Reading a nanobody interface on a fungal target, one substitution at a time

The surface this binder covers is mostly the edge and face of a group of strands, bordered by loops. It offers greasy and aromatic side chains, polar groups and exposed positive charge close together, so a binder has to satisfy different chemistries within a small area. The target is a heterokaryon incompatibility domain-containing protein from Pezizomycotina, a large group of fungi, and the chain shown may be one domain of it. Proteins of this family are known for their part in how fungi tell self from non-self when their cells fuse.

Target sequence: MTTYTLSIVVYGEGDDPNNRSHWAIVFHGAGADRGNLLQVSLIDRDRLWYQFDRRDDIAILSQNSEGYFQVATLTASQRVQAISIISKEPPPRNGRDRCQDWTMNCLIALEAEDLVPPGTSEWINGLVGRSATGLAQAVGGRWIANSR

The binder is a nanobody, a single antibody domain that makes contact largely through three loops: CDR1, CDR2 and CDR3. Residues are numbered sequentially along each chain, not by an antibody scheme.

Starting binder: QVQLVESGGGSVQAGGSLRLSCAASGKIDSIFQMGWFRQAPGKEREGVAALDTLAGSTYYADSVKGRFTVSLDNAKNTVYLQMNSLKPEDTALYYCAAINEFIVLTLKASDYNYWGQGTQVTVSA

This is the structural model for those sequences.
């Protein structure tokens, strides 16, 4: 049976409160180095208006990434459902919320549909705003560092 | 803090080619888009080309499509602008610029956080 991993990729150290790390959701096979990336990208930097941004067949680790951590394992059918839910999550438009807040809302929606384990949203909520170093420490063995 | 240093400008006859380089240093792991802009005397600065540093996607001003190519060398943290089939109207001071957030590909100068000092390109008839 083919299974997929839902992970969060972390871009930038994010040790400045005014310049948090960027988060993206990635779906990938076990041990794979490429996946499908789902995120929000800014349309207007000053107003913090975002739009949904999907990129297929992309390297999970890049020059820009600090690392990623595993959140959940999904069947092929669960992956299809999760992507549909994530793709419909409203991008931030309130002038305050950013990519991490949107990622959090995606996980809440997925948990409501039993696509991630119970308690996932609470766990990830405790990680929002942390630096990449702080994230790596908090998620322990789930962390896969970019060895660049 | 990101520093951008352009090089490769010069004089060339119409129809010729030049390759501009932009070396990035500092907190470069937070740079998600690089762009090239140009400003001719008496004109407003205009976007030329943009590149998404993650996916390598590119976007070009209509005036340079098919003639200019932007590319990235991750190992050297260097972005290039290959300019072919140069015309006198390409004469300008060329700037490298960078964005430290994930944003849609953009040629709006106001979206760019970091700027180089520029390199002169002169194309004679």
């Amino acid at each position: 049976m083919t299974t997929y991993t839902l992970s969060i990729v972390v871009y930038g150290e994010g040790d400045d409160p005014n310049n948090r790390s960027h988060w993206a959701i990635v779906f990938h096979g076990a041990g794979a180095d490429r996946g499908n990336l789902l995120q929000v990208s800014l349309i207007d930097r000053d107003r913090l208006w975002y739009q949904f941004d999907r990129r297929d067949d992309i390297a999970i680790l890049s020059q820009n990434s600090e690392g990623y951590f595993q959140v959940a394992t999904l069947t092929a059918s669960q992956r299809v459902q999760a992507i549909s839910i994530i793709s419909k999550e409203p991008p931030p438009r309130n002038g305050r919320d950013r990519c991490q807040d949107w990622t959090m809302n995606c996980l809440i929606a997925l948990e409501a549909e039993d696509l991630v384990p119970p308690g996932t949203s609470e766990w990830i909520n405790g990680l929002v705003g942390r630096s990449a170093t702080g994230l790596a420490q908090a998620v322990g063995g789930r962390w896969i560092a970019n060895s660049r | 803090q990101v520093q951008l240093v352009e090089s490769g400008g010069g004089s060339v006859q119409a129809g010729g080619s030049l390759r501009l380089s932009c070396a990035a240093s500092g907190k470069i792991d937070s740079i998600f888009q690089m762009g090239w802009f140009r400003q001719a005397p008496g004109k407003e600065r205009e976007g030329v080309a943009a590149l998404d540093t993650l996916a390598g996607s590119t976007y070009y001003a209509d005036s340079v499509k098919g003639r200019f190519t932007v590319s990235l060398d991750n190992a050297k943290n260097t972005v290039y602008l290959q300019m072919n089939s140069l015309k006198p109207e390409d004469t300008a001071l060329y700037y490298c610029a960078a964005i430290n957030e994930f944003i849609v590909l953009t040629l709006k100068a106001s979206d760019y956080n970091y700027w180089g000092q520029g390199t002169q390109v002169t194309v004679s008839a």

At the start, binder F32 in CDR1 rests against target Y11 and N64, while binder D29 sits near target E66, a like charge. In CDR2, binder D52 forms a salt bridge with target R55, and L54 meets target Y11 and I58. In CDR3, binder F102 lies among target Y11, H22 and Q39, and both F102 and V104 pair backbone to backbone with target L42. Binder E101 and I103 also lean on L42.

Everything here, structures and outcomes alike, is computed from predicted models of the interface; nothing has been measured. Each variant is compared with the parent, meaning the best design so far, and a variant becomes the new parent only if it is predicted to do better.

With F32→G + F102→I, the binder is predicted to hold the target far less firmly, so the parent stays. In the parent, F32 touches target Y11 and N64, and F102 touches Y11, H22 and Q39. The model does not place either replacement reliably, so there are no new contacts to read. Glycine has no side chain to fill the space of a phenyl ring, which may be part of the trouble, but this pair alone cannot divide the blame.

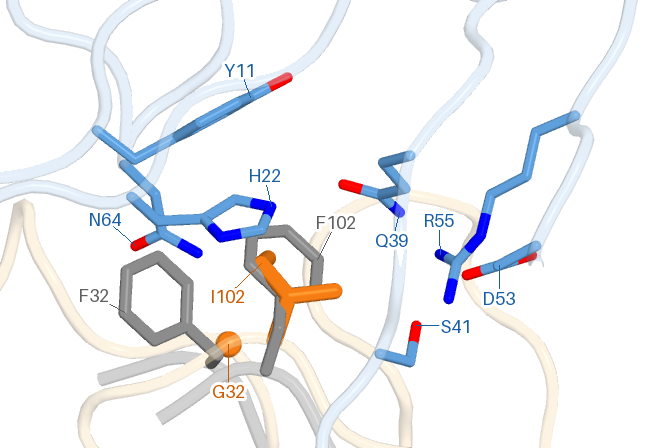
Close-up of F32→G and F102→I, with the old side chains gray, the new ones orange and target residues Y11, H22, Q39, S41, D53, R55 and N64 blue. The close-ups each come from a single predicted structure, whose polar contacts are dashed; the text goes by what most predictions agree on, which may be fewer bonds.

Entry for the K27→N + D52→S variant of this binder. Predicted verdict: a badly impaired binder, and the parent is kept. K27, in CDR1, has no steady contact with the target in the parent. D52, in CDR2, has the salt bridge with target R55. Serine carries no charge and cannot replace that bridge, a plausible reason for the drop, though the modelled position of the variant is too uncertain to confirm it and K27 changed as well.

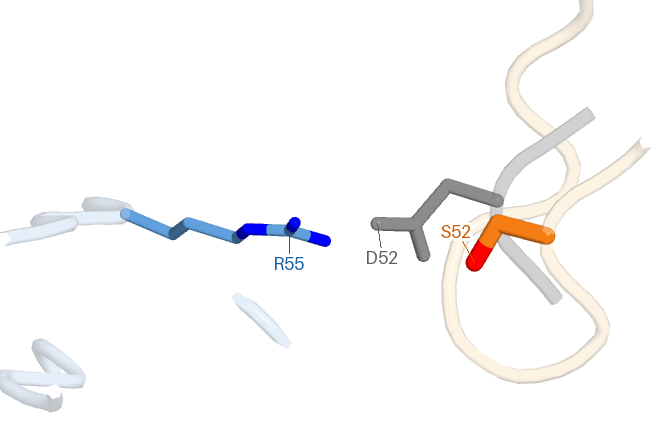
Close-up of D52→S, with target residue R55 drawn.

The binder bearing D29→S + F32→L is predicted to stick to the target about as well as the parent, which is retained. Both positions are in CDR1. S29 removes the negative charge near target E66 and instead hydrogen-bonds to it, also touching N64. L32 keeps its contact with N64 but gives up Y11. Leucine is still a sizeable greasy side chain, and that may be why its arrival costs so little here; a small gain at one position could also be hiding a small loss at the other.

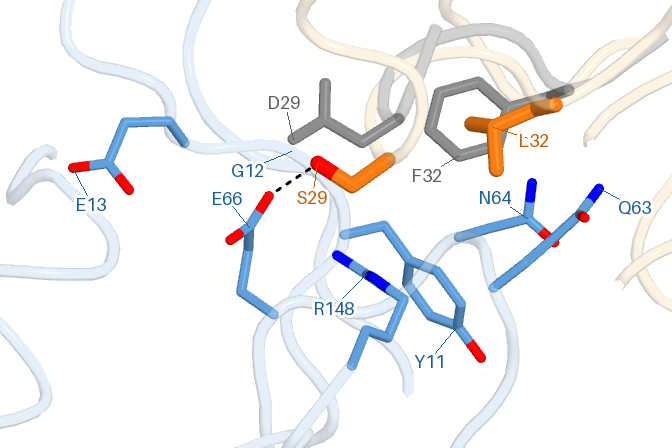
Close-up of D29→S and F32→L, with target residues Y11, G12, E13, Q63, N64, E66 and R148 drawn.

Introducing L54→Y + N113→D into the binder roughly keeps its predicted affinity for the target, and the parent does not change. L54, in CDR2, touches target Y11 and I58. Y54 turns to polar partners, with hydrogen bonds to Q39, D53 and R55. In CDR3, N113 only grazes target R45, whereas D113 forms a salt bridge with it, as opposite charges can. The new contacts look attractive on paper, yet the prediction shows no net benefit. Perhaps they merely repay what the leucine was contributing.

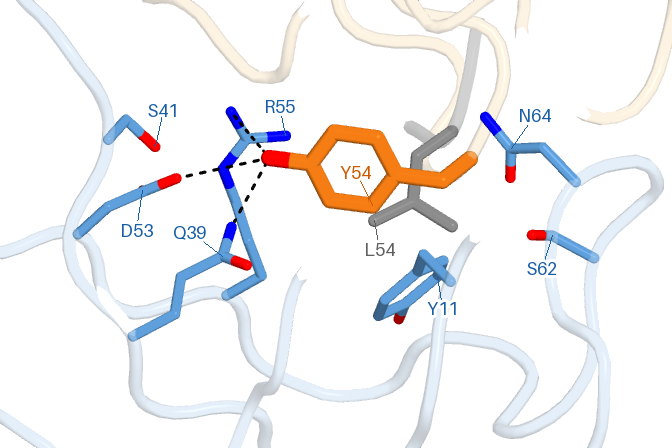
Close-up of L54→Y, with target residues Y11, Q39, S41, D53, R55, S62 and N64 drawn.

Here's my read on D52→Y: probably a large loss in affinity, as the prediction has it, so the substitution is dropped. This is the CDR2 aspartate again, now changed alone. Its salt bridge with target R55 has no equivalent in the variant, whose tyrosine is not placed with any confidence. Tyrosine is bulky and uncharged where the parent has a small acid, so both size and charge are reasonable suspects.

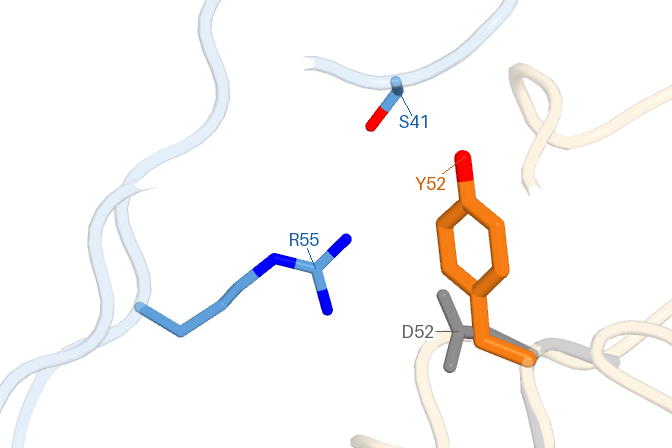
Close-up of D52→Y, with target residues S41 and R55 drawn.

Taken on its own, F102→I appears close to binding-neutral in the prediction, and the parent remains. In CDR3, F102 touches target Y11, H22 and Q39. I102 touches H22 and S41 and keeps the backbone pairing with L42. Isoleucine is smaller but still hydrophobic, which may be enough at this spot. The result also helps with F32→G + F102→I: since F102→I alone costs little, suspicion shifts to F32→G, or to the two acting together.

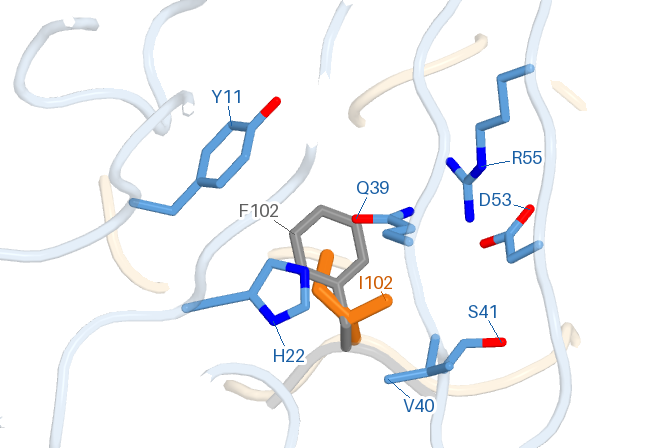
Close-up of F102→I, with target residues Y11, H22, Q39, V40, S41, D53 and R55 drawn.

With L54→D, the binder is predicted to hold the target more firmly, and this variant becomes the new parent. The leucine's contacts with target Y11 and I58 disappear. In their place, the D54 side chain hydrogen-bonds to S62 and to the backbone of Q63 and N64. The exchange has a price, since neighbouring D52 no longer forms its salt bridge with target R55. A likely reading is that a short, charged side chain suits this polar loop better than a greasy one.

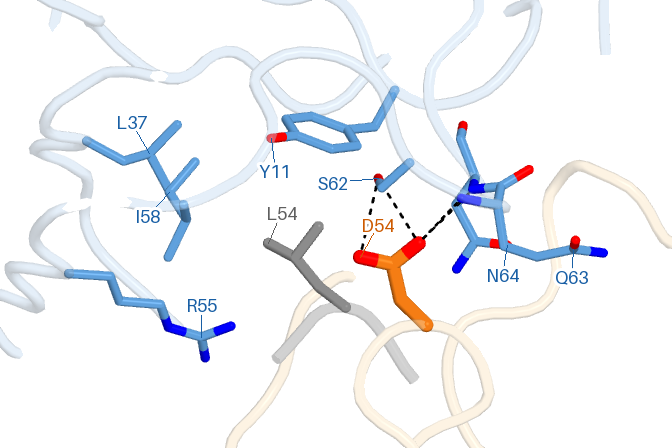
Close-up of L54→D, with target residues Y11, L37, R55, I58, S62, Q63 and N64 drawn.

Entry for the S30→D + V104→P variant of this binder. Predicted verdict: a badly impaired binder, so D54 is carried on without these two. S30, in CDR1, comes only slightly near target N19. V104, in CDR3, does more, pairing through its backbone with target L42 and resting on I43. Proline stiffens the chain and fits poorly into backbone pairing, which probably matters here. The variant's pose is not reliable, however, and the share due to S30→D is unknown.

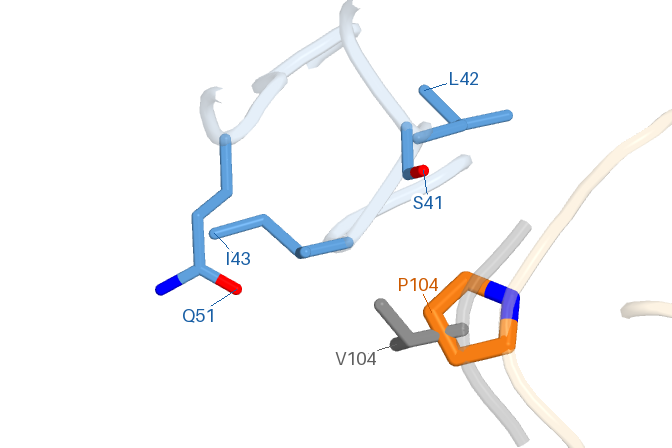
Close-up of V104→P, with target residues S41, L42, I43 and Q51 drawn.

The binder bearing F102→Y is predicted to stick to the target about as well as the parent, and the parent stands. F102 now touches target H22, Q39 and S41. Y102 keeps H22 and Q39, adds a hydrogen bond to Q39, and retains the backbone pairing with L42. Tyrosine is phenylalanine with a hydroxyl group, so similar behavior is unsurprising; the extra hydrogen bond seems to bring no visible advantage.

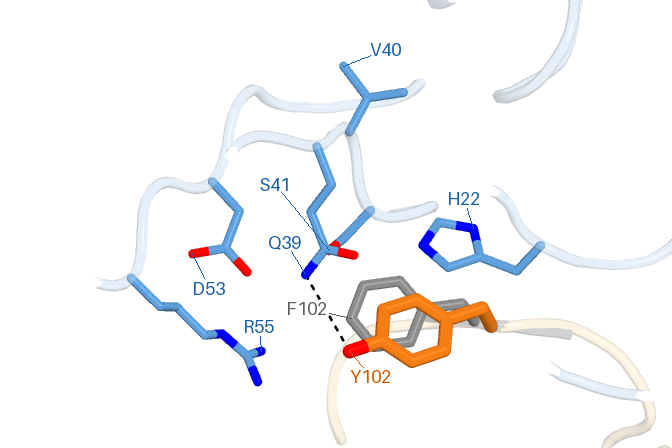
Close-up of F102→Y, with target residues H22, Q39, V40, S41, D53 and R55 drawn.

Introducing F32→T + F102→Y into the binder sharply lowers its predicted affinity for the target, and neither substitution is kept. F102→Y has just proved nearly neutral against this same parent, so the damage points to F32→T or to the combination. F32 rests on target Y11 in the parent; T32 has no trustworthy placement. Threonine is smaller and more polar than phenylalanine, and the loss of greasy bulk is the likeliest explanation.

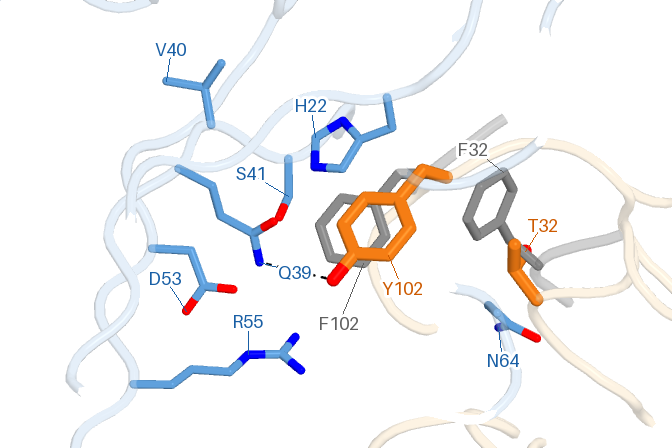
Close-up of F32→T and F102→Y, with target residues H22, Q39, V40, S41, D53, R55 and N64 drawn.

Here's my read on T53→V: probably a loss in affinity, by the prediction, and the parent holds. T53, in CDR2 beside D54, hydrogen-bonds to target N64. Valine has much the same shape but no hydroxyl, so V53 only brushes Q63 and N64. New hydrogen bonds to the target appear in CDR3, from N100, D111 and N113, but they do not rescue the variant. The missing hydroxyl is a sensible candidate for the cause.

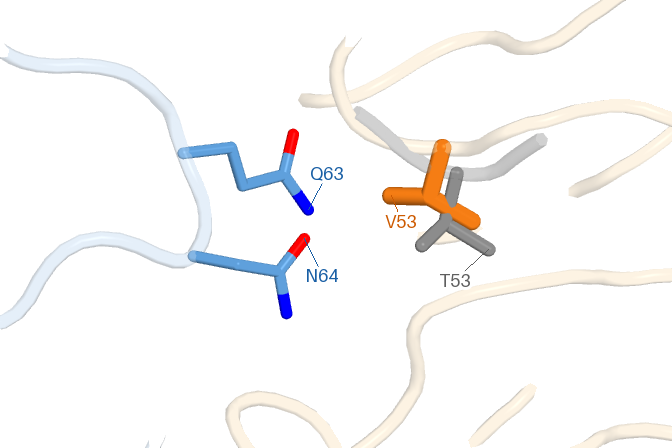
Close-up of T53→V, with target residues Q63 and N64 drawn.

Taken together, D54→T + F102→L appear to disfavor binding in the prediction, and the parent is unchanged. L102 touches the same target residues as F102 did: H22, Q39 and S41. T54 differs more, losing the hydrogen bonds to S62 and to the backbone of Q63 and N64 and gaining one to R55. The salt bridge between binder D52 and target R55 returns, without saving the variant. The contacts hint at D54→T as the costlier change, but the pair does not prove it.

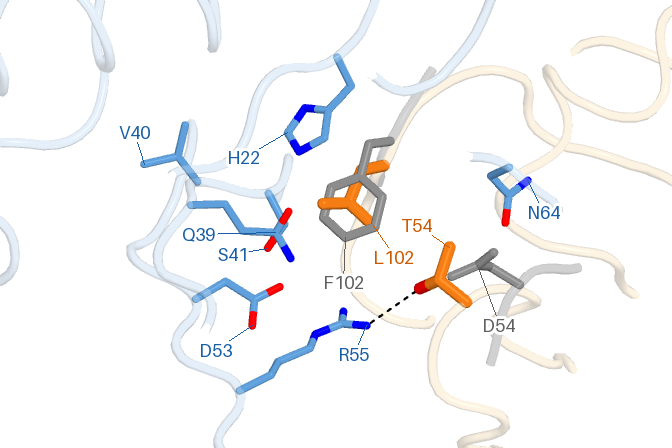
Close-up of D54→T and F102→L, with target residues H22, Q39, V40, S41, D53, R55 and N64 drawn.

With D54→N + N100→D, the binder is predicted to hold the target far less firmly, and the parent survives. N54 keeps the hydrogen bond to target S62 but loses those to the backbone of Q63 and N64. In CDR3, N100 leaves its place against target N19, and D100 forms a salt bridge with R45. Salt bridges to both R45 and R55 are therefore present in a much poorer variant. Asparagine is close to aspartate in size but lacks its charge, which may matter at position 54; how much N100→D adds is unresolved.

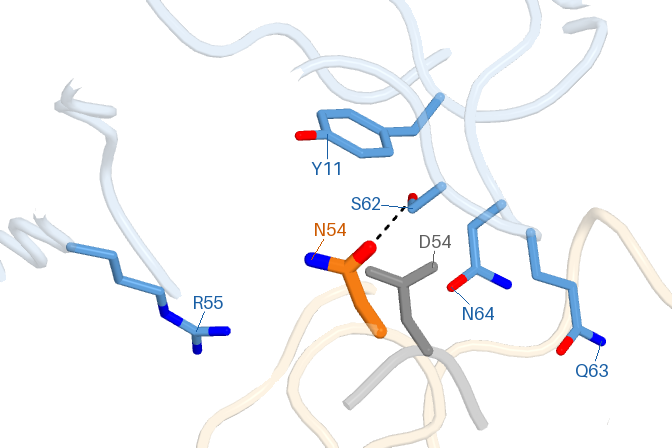
Close-up of D54→N, with target residues Y11, R55, S62, Q63 and N64 drawn.

Entry for the I103→M variant of this binder. Predicted verdict: an improved binder, and M103 joins D54 in the new parent. Position 103 is in CDR3, and both isoleucine and methionine rest on target L42. Around it, the backbones of N100 and D111 gain hydrogen bonds to N19 and R45, while F102 loses its backbone pairing with L42. Methionine is longer and more flexible, which may help it settle, but the contacts do not clearly explain the gain.

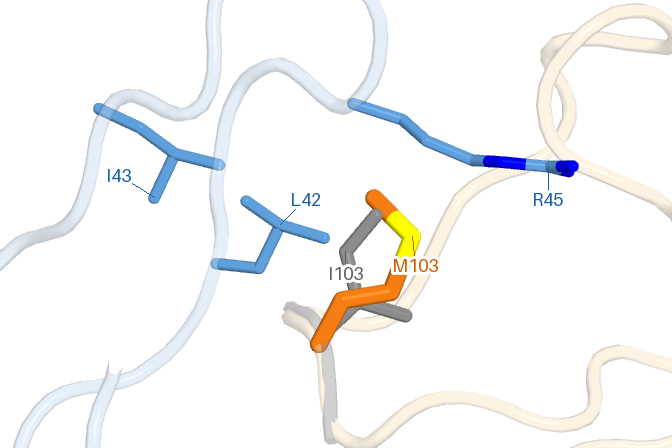
Close-up of I103→M, with target residues L42, I43 and R45 drawn.

The binder bearing F32→W + M103→L is predicted to stick to the target worse than the parent, so F32 and M103 both stay. The direct contacts hardly move: W32 still meets target Y11 and N64, and L103 still meets L42. Nearby, T53 loses its hydrogen bond to N64. Tryptophan is larger than phenylalanine and could crowd its surroundings, but that is only a possibility, and the two substitutions cannot be separated.

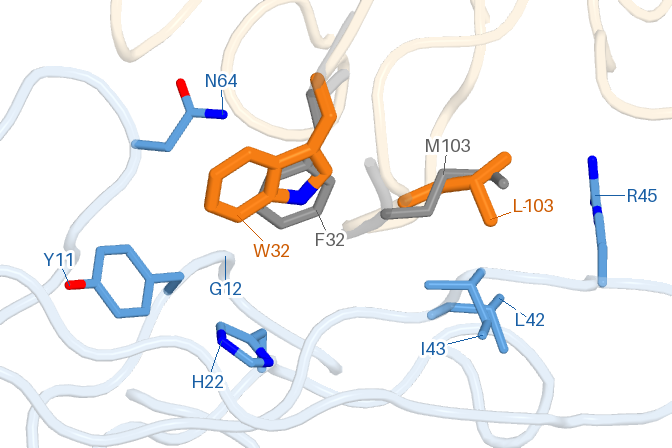
Close-up of F32→W and M103→L, with target residues Y11, G12, H22, L42, I43, R45 and N64 drawn.

Introducing E101→I + N113→D into the binder raises its predicted affinity for the target, and both substitutions are carried forward. They lie in CDR3 near target R45. E101 forms salt bridges with R45 and R98; I101 gives these up and rests on R45 instead. D113 now forms a salt bridge with R45, where N113 barely reached it. The negative charge facing R45 has, in effect, changed position, while 101 has turned greasy. That arrangement may suit the site better, though the credit belongs to the pair.

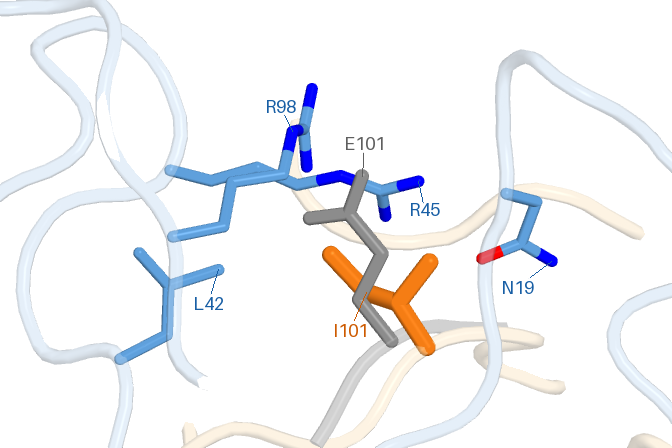
Close-up of E101→I, with target residues N19, L42, R45 and R98 drawn.

Here's my read on D52→E: probably no real difference in predicted affinity, so D52 is left in place. In this parent, D52 has no steady contact with the target. E52, one carbon longer, forms a salt bridge with target R55. Both side chains are acidic, which fits their similar outcomes, and the regained bridge evidently adds little that the prediction can detect.

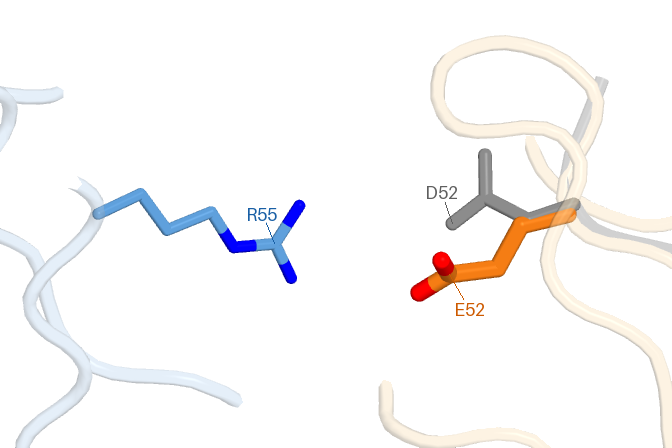
Close-up of D52→E, with target residue R55 drawn.

Taken on its own, N100→K appears roughly binding-neutral in the prediction, and the parent is kept. The N100 backbone hydrogen-bonds to target N19. K100 comes only loosely near D16 and N19, and the backbone hydrogen bonds from binder I31 and D54 to N64 are lost too. One might expect a penalty, yet none is evident. The contacts leave this unexplained.

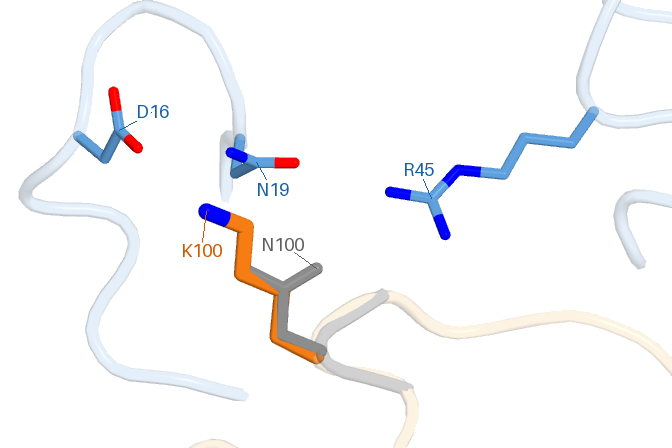
Close-up of N100→K, with target residues D16, N19 and R45 drawn.

The best design overall is therefore the parent with L54→D, I103→M, E101→I and N113→D, predicted to be far better than the start.

Final binder: QVQLVESGGGSVQAGGSLRLSCAASGKIDSIFQMGWFRQAPGKEREGVAALDTDAGSTYYADSVKGRFTVSLDNAKNTVYLQMNSLKPEDTALYYCAAINIFMVLTLKASDYDYWGQGTQVTVSA

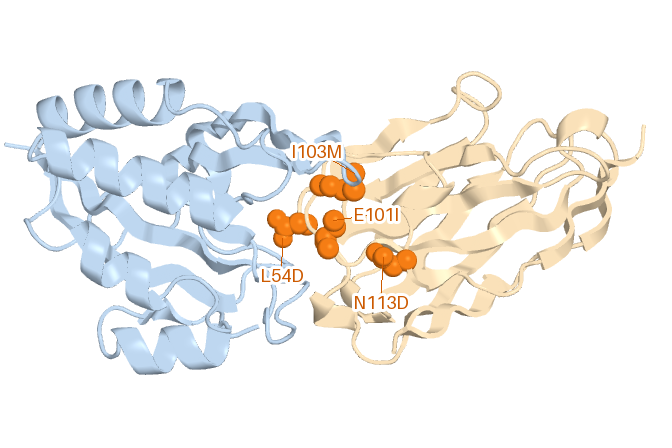
The whole final complex, with the target pale blue, the binder pale orange and the side chains that differ from the start shown as orange spheres.

What does this target want from a binder? The predictions favor a polar grip on the loop at S62, Q63 and N64. Binder position 54 does best as aspartate; leucine is poorer, and threonine and asparagine came out worse, each alongside another substitution. Position 53 favors threonine, whose hydroxyl can reach N64, over valine.

Position 32, facing Y11 and N64, appears to need a large hydrophobic side chain. Phenylalanine serves well and leucine passed in a pair, while glycine and threonine look harmful. Tryptophan remains doubtful because it was tried only with M103→L. Position 102 is more forgiving: phenylalanine, tyrosine and isoleucine perform alike.

Against L42 and R45, the predictions favor methionine at 103, and isoleucine at 101 together with aspartate at 113. Aspartate at 113 brought no net gain when paired with L54→Y, so its own worth is unsettled. Position 104 is best left as valine, since proline arrived with a severe loss, although S30→D came with it.

Position 52 should stay acidic. Aspartate and glutamate are equivalent there, tyrosine is strongly disfavored, and serine failed in a pair. The reason is less certain than the preference, because the salt bridge with R55 comes and goes without tracking the outcome. That is the wider lesson: a new salt bridge or hydrogen bond is not a gain by itself. What it replaces, and what shifts around it, counts as well.